The target was a rhodanese-like domain-containing protein from Runella, possibly a single domain of it.

Target sequence: MKNSLFLLGFIFGLGACSSGQKAQTIDAKTFQNLIDTLPDEVVVDVRTGPELVGGVIPQAIHMDYNGPDFEKQIAKLDKNKPVLVYCATGGRSASAGELLLEKGFKKVYNLDGGLNGWRAAGYSTAIVAQ

Starting nanobody, numbered sequentially along the chain: DVQLVESGGGLVQAGGSLRLSCAASGFTFSSSPMYWGRQAPGKGREWVSGIAMDGSITAYASSVKGRFTISRDNAKNTLYLQMNNLKPEDTALYYCVKEADYDDGYYPDDDDFFYWGQGTQVTVSS

Folding the sequences together gives this model.
């Protein structure tokens, strides 16, 4: 029986992985597990300033994706450290993740469903001053 | 069930002031962060300001910081926006905004995450 077709279907050519990884969209459980286990990750809230008054994921830093300084802010981050990015529903943070990869970041994770999904899954937020 | 009724809009000269109010009902106002949003002619909606449930934390869009002040009166279920030194660029329909409550733990997109009132028009003449 020729069953090696399944194995060949999962073997990707080495040439396909030359430029870097795509941003992964992950659920709240995986996002929390990465926060708990990664040694030097950065959690980035890419929402607008007013949106933060209702709470943020603990340890998050703020970089408004729609703000004029977003690219300057991400340029200060270590591109070799994982970046965990989120917004309200995941749309802005998916776009932010693509930009981060374009700028040479190695590991970028997007929170599926954003802060909405995070709260719906029962994970806590912290209140921060502006 | 959730009702947000804005008032206090009108026509004002540049440099003038207005105070907006939002009467809220159908939810526990004192347990909800509250927001002001606006939509200028020909533009999308934008966030203006937010305030934490107990009033202890406020935040502002950079375009209004230093000119606008958000406040709330939890005893009266009322949200306020004091707008000073108004500019023609502040001309917009202003909305009182509330986050949806999490009952079943899932909302499909951005539009279902927030309740927006009907809005009150602010027009600033040059």
């Amino acid at each position: 029986m020729k069953n090696s077709l399944f194995l060949l279907g999962f073997i990707f050519g080495l040439g396909a992985c030359s430029s870097g990884q795509k941003a992964q969209t992950i659920d709240a459980k995986t996002f929390q597990n990465l926060i708990d286990t990664l040694p030097d990750e950065v959690v980035v809230d890419v929402r607008t300033g007013p949106e933060l008054v209702g709470g943020v994921i603990p340890q998050a830093i703020h970089m408004d994706y729609n703000g004029p300084d977003f690219e300057k802010q991400i340029a200060k981050l270590d591109k070799n450290k994982p970046v965990l990015v989120y917004c309200a529903t995941g749309g802005r943070s998916a776009s932010a993740g693509e930009l981060l990869l374009e700028k040479g970041f190695k590991k970028v994770y997007n929170l599926d469903g954003g802060l909405n999904g995070w709260r719906a899954a029962g994970y806590s937020t912290a209140i921060v001053a502006q | 069930d959730v009702q947000l009724v804005e008032s206090g809009g009108g026509l004002v000269q540049a440099g003038g002031s207005l105070r907006l109010s939002c009467a809220a009902s159908g939810f526990t106002f004192s347990s909800s962060p509250m927001y002001w949003g606006r939509q200028a002619p020909g533009k999308g909606r934008e966030w203006v300001s937010g305030i934490a449930m107990d009033g202890s934390i406020t935040a502002y869009a950079s375009s209004v910081k230093g000119r606008f002040t958000i406040s709330r009166d939890n005893a009266k279920n009322t949200l306020y926006l004091q707008m000073n030194n108004l500019k023609p660029e502040d001309t917009a329909l202003y909305y009182c905004v509330k986050e949806a409550d999490y009952d079943d733990g899932y909302y499909p997109d951005d539009d279902d995450f927030f309740y927006w009132g009907q809005g009150t028009q602010v027009t600033v003449s040059s």

All structures and changes in binding described here came from prediction, not measurement.

The first variant combined M53Y and I57L in CDR2 with F114Y in CDR3, and was predicted to bind better. Neither M53 nor F114 had touched the target steadily. Y53 now packed on target I127, while Y114 lay against target A88 and hydrogen-bonded to target E51, a bond phenylalanine cannot offer. L57 kept the isoleucine's contact with target A129, trading I127 and V128 for V53. Binder Y102 also gained target N116, and binder F113 gained target A88 and T89. No single change could be credited, and all three were carried forward.

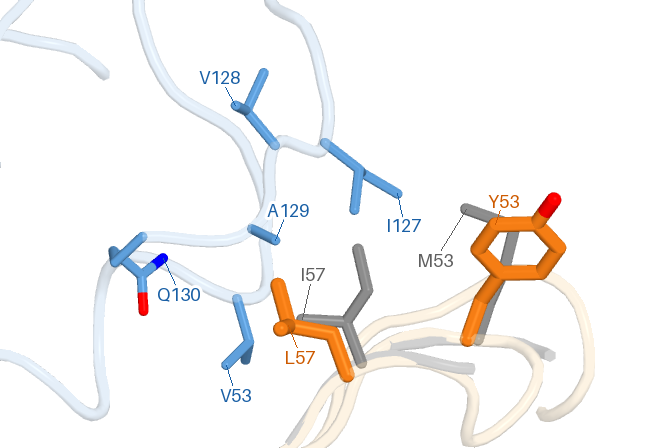
I57L and M53Y beside target V53 and I127 to Q130, with old side chains in gray, new ones in orange and target residues in blue. In every panel, a dashed line is a polar contact in that particular model; the discussion ignores those that don't recur across predictions.

L57M in CDR2, together with Y107T and F113H in CDR3, was strongly disfavored by the calculation. Binder L57 had rested on target V53 and A129, Y107 on G117, and F113 on A88, T89 and N116. Smaller or more polar side chains may have weakened this packing, but the variant could not be placed reliably on the target, and the cause remained open.

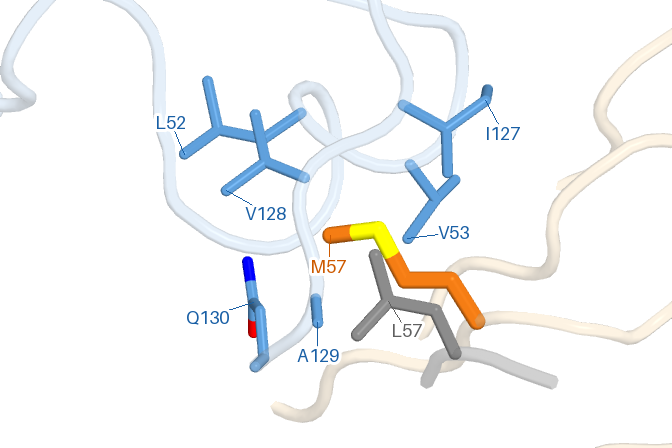
L57M with target L52, V53 and I127 to Q130.

The CDR2 change T58S was predicted to be harmless, though no improvement. Threonine and serine both only grazed target V53, so the lost methyl group probably contributed little. T58 was retained.

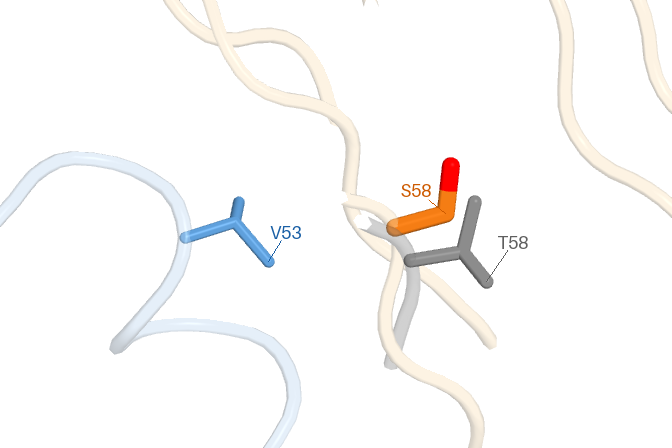
T58S next to target V53.

Y107F, in CDR3, was computed to be favorable. The tyrosine had packed on target G117, whereas the phenylalanine lay against neighboring N116 in the same helix, and binder Y102 lost its own contact with N116. The hydroxyl had formed no hydrogen bond to the target, and its removal may have let the ring settle more comfortably. This variant became the best design so far.

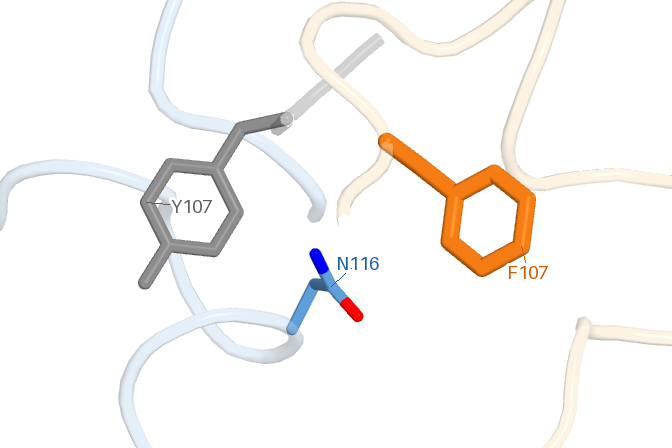
Y107F near target N116, with the old binder laid onto the new pose.

A variant carrying T58P in CDR2 and E99R and F113M in CDR3 was predicted to bind far worse. It yielded no trustworthy model of the complex. Binder E99 had formed a salt bridge with target R119, so arginine would be expected to turn attraction into repulsion. Methionine also removed the ring that had covered target A88, T89 and N116, and proline may have strained the backbone near target V53. These effects could not be separated.

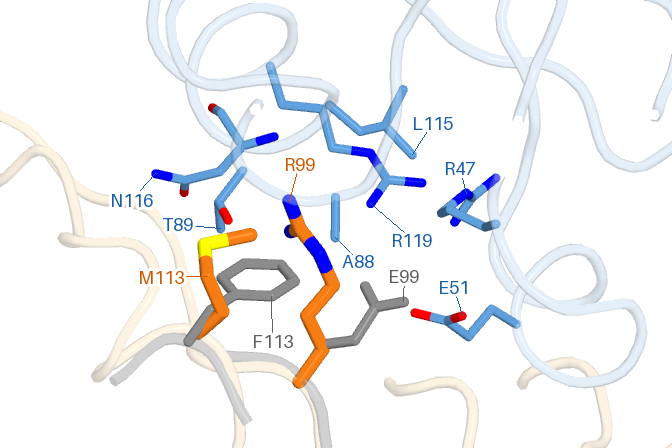
F113M and E99R among target E51, A88, T89, N116 and R119, with the variant laid onto the earlier design's pose.

Trimming a CDR3 side chain with Y102A was predicted to be helpful. The tyrosine had packed on target R119 and A120, and alanine kept only the contact with R119. The contacts did not explain the gain, although the ring was evidently dispensable. A102 joined the best design so far.

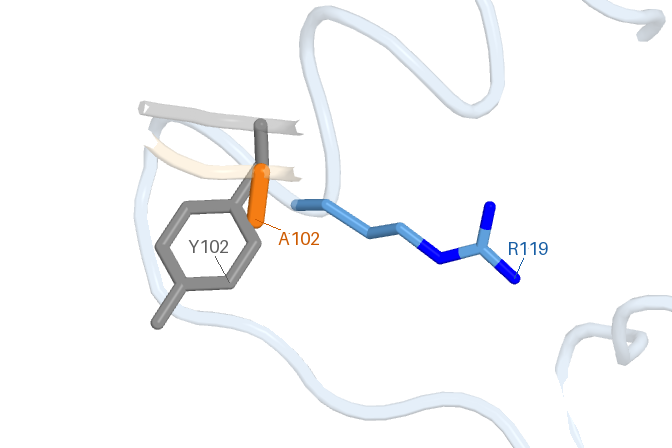
Y102A at target R119, with the old binder laid onto the new pose.

The calculation strongly disfavored Y114L in CDR3. Binder Y114 had hydrogen-bonded to target E51 and packed on both E51 and A88, while the leucine variant had no dependable binding position. Leucine offers neither a hydroxyl for the carboxylate nor a flat ring, and either loss may have mattered.

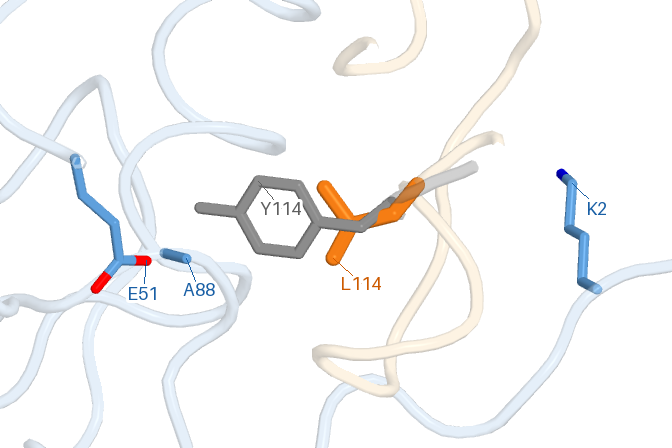
Y114L with target K2, E51 and A88.

S56R, in CDR2, was computed to be unfavorable. The serine had brushed target I127, but arginine found no lasting partner, and binder A52 lost its packing on I127. A long, charged side chain seemed poorly suited to the edge of this hydrophobic patch.

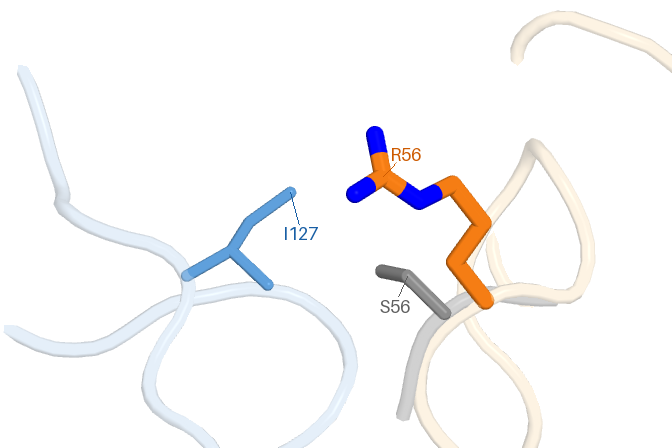
S56R near target I127.

Adding a methyl group in CDR2 through G50A was predicted to be very harmful. Alanine packed on target P50 and V53, which glycine had scarcely reached, but binder Y35 in CDR1 lost its contacts with target P50, E51 and V53. The glycine probably left room for that tyrosine to meet the helix, so a small new contact came at the cost of a more valuable one.

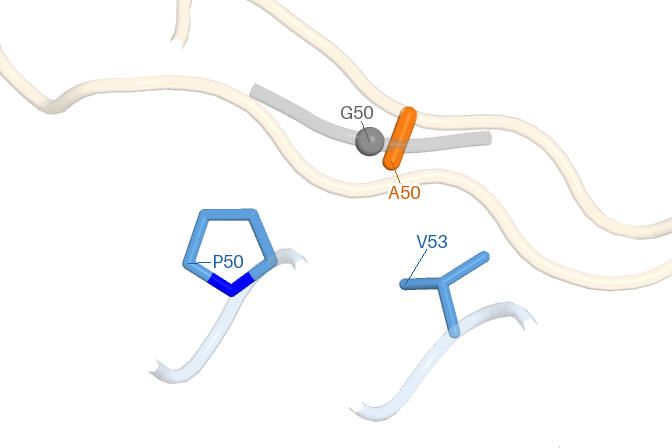
G50A facing target P50 and V53.

The combination of Y35L in CDR1, L57V in CDR2 and Y114F in CDR3 was computed to be highly unfavorable. Binder Y35 had covered target P50, E51 and V53, and L57 had spanned target V53, I127 and A129. Both replacements were smaller, and F114 lacked the hydroxyl that had bonded to target E51. With no convincing complex predicted, the loss could not be assigned to any one change.

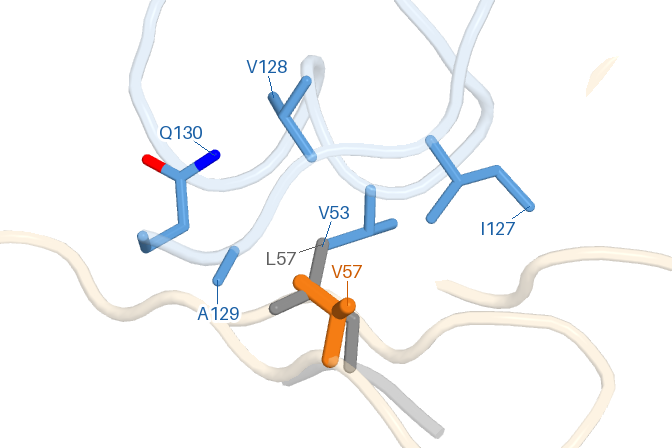
L57V with target V53 and I127 to Q130.

Three CDR3 changes, D110E, D112E and Y115R, together left predicted binding about the same. Binder E110 preserved the salt bridge to target R92, but only packed on target T89, to which the aspartate had hydrogen-bonded, including through the backbone. Binder positions 112 and 115 made no consistent contact before or after. The retained charge pairing may explain the tolerance, and the changes were not adopted.

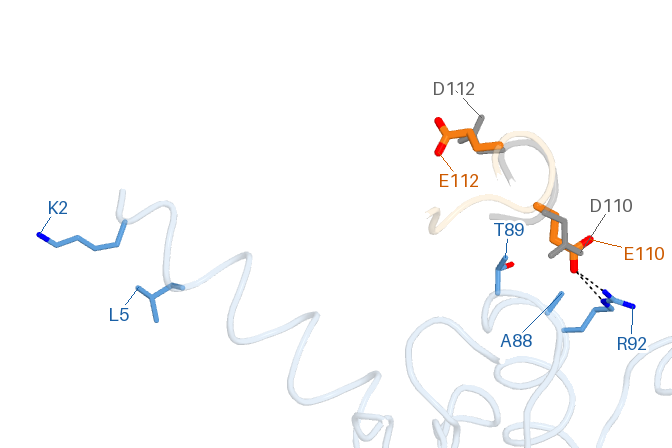
D110E and D112E with target K2, L5, A88, T89 and R92.

With Y106D in CDR3, the nanobody was predicted to bind worse. The tyrosine had lain over target G113 and G117, whereas aspartate made no stable contact. Glycines leave the backbone exposed, a surface that a broad ring can probably cover better than a short, charged side chain.

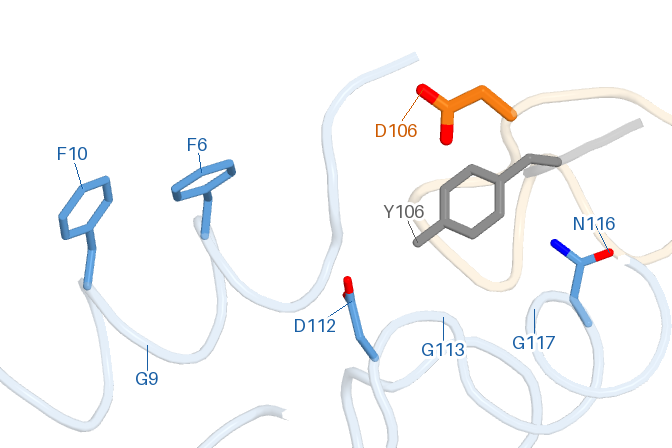
Y106D with target residues including D112, G113, N116 and G117.

Lengthening a CDR3 acid through D109E was disfavored by the calculation. Both side chains touched target T89 only marginally, so the contacts offered no explanation, and D109 was kept.

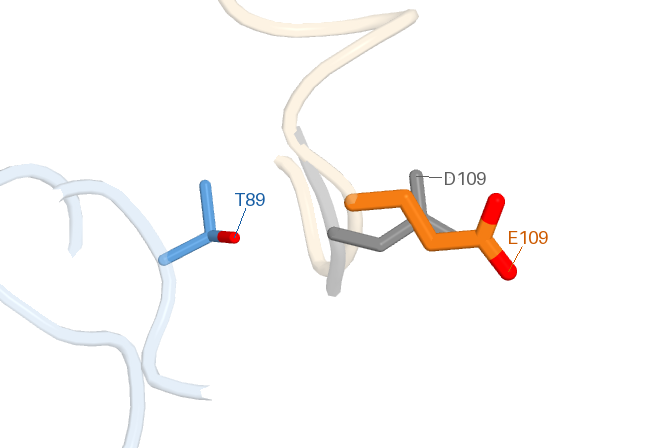
D109E beside target T89.

F107Q, in CDR3, was predicted to bind much worse. In the best design so far, binder F107 made a backbone hydrogen bond to target N116. Glutamine hardly reached that residue, and binder A52 also lost target I127. Since any of these residues has the backbone groups for such a bond, the phenyl ring may have served to hold the loop in position.

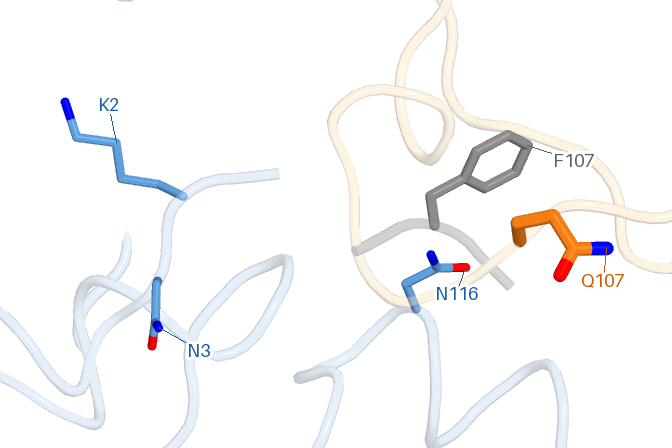
F107Q with target K2, N3 and N116.

The CDR3 change F113L was computed to be strongly unfavorable. Leucine still packed on target A88, T89 and N116, but binder Y114 lost target A88 and binder A52 lost target I127. The phenylalanine's size and flat shape may have supported the fit of the wider interface in a way that hydrophobicity alone could not.

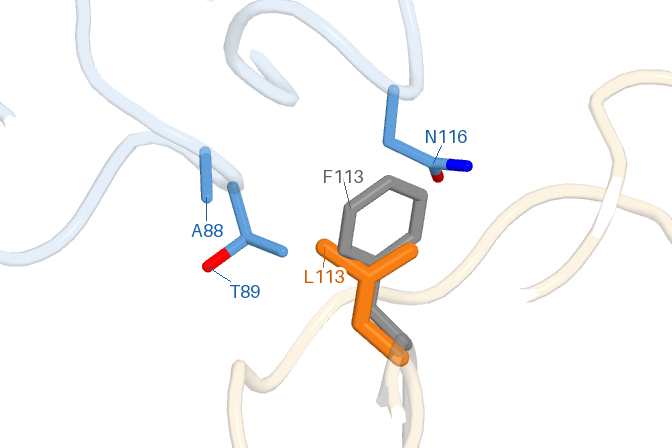
F113L against target A88, T89 and N116.

The best design overall carried M53Y, I57L, Y102A, Y107F and F114Y. It was predicted to bind far better than the starting nanobody, with a confidently modelled interface.

Final sequence: DVQLVESGGGLVQAGGSLRLSCAASGFTFSSSPMYWGRQAPGKGREWVSGIAYDGSLTAYASSVKGRFTISRDNAKNTLYLQMNNLKPEDTALYYCVKEADADDGYFPDDDDFYYWGQGTQVTVSS

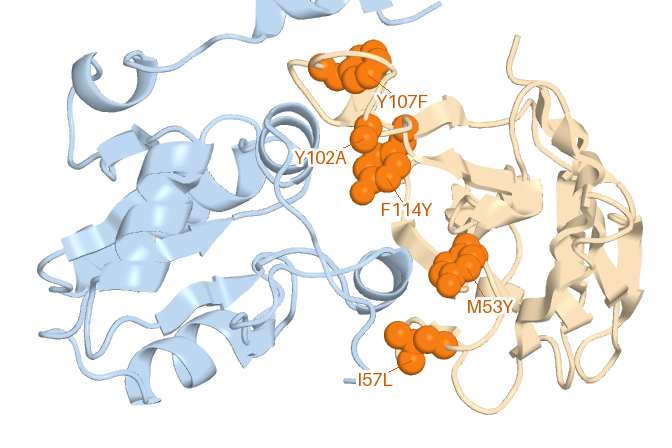
The whole final complex, with the target in pale blue, the binder in pale orange and side chains that differ from the start as orange spheres.

The predictions favored a binder that covered the target's P50 to G54 helix with P33, Y35 and framework W47, with glycine at binder position 50 leaving room. Hydrophobic A52, Y53 and L57 met target I127, with L57 also reaching target V53 and A129, although their individual contributions were not isolated. In CDR3, the calculation favored aromatic side chains: Y106 over target G113 and G117, F107 at N116, F113 on A88, T89 and N116, and Y114 hydrogen-bonded to E51. Acids at binder positions 99 and 110 paired with target R119 and R92, while alanine was preferred to tyrosine at binder position 102.

By the same predictions, the changes to avoid were replacing those CDR3 rings with aliphatic or polar side chains, adding bulk at binder position 50, placing arginine at 56 and lengthening D109. Reversing the charge at binder position 99 also appeared risky, though it was tested only alongside other changes.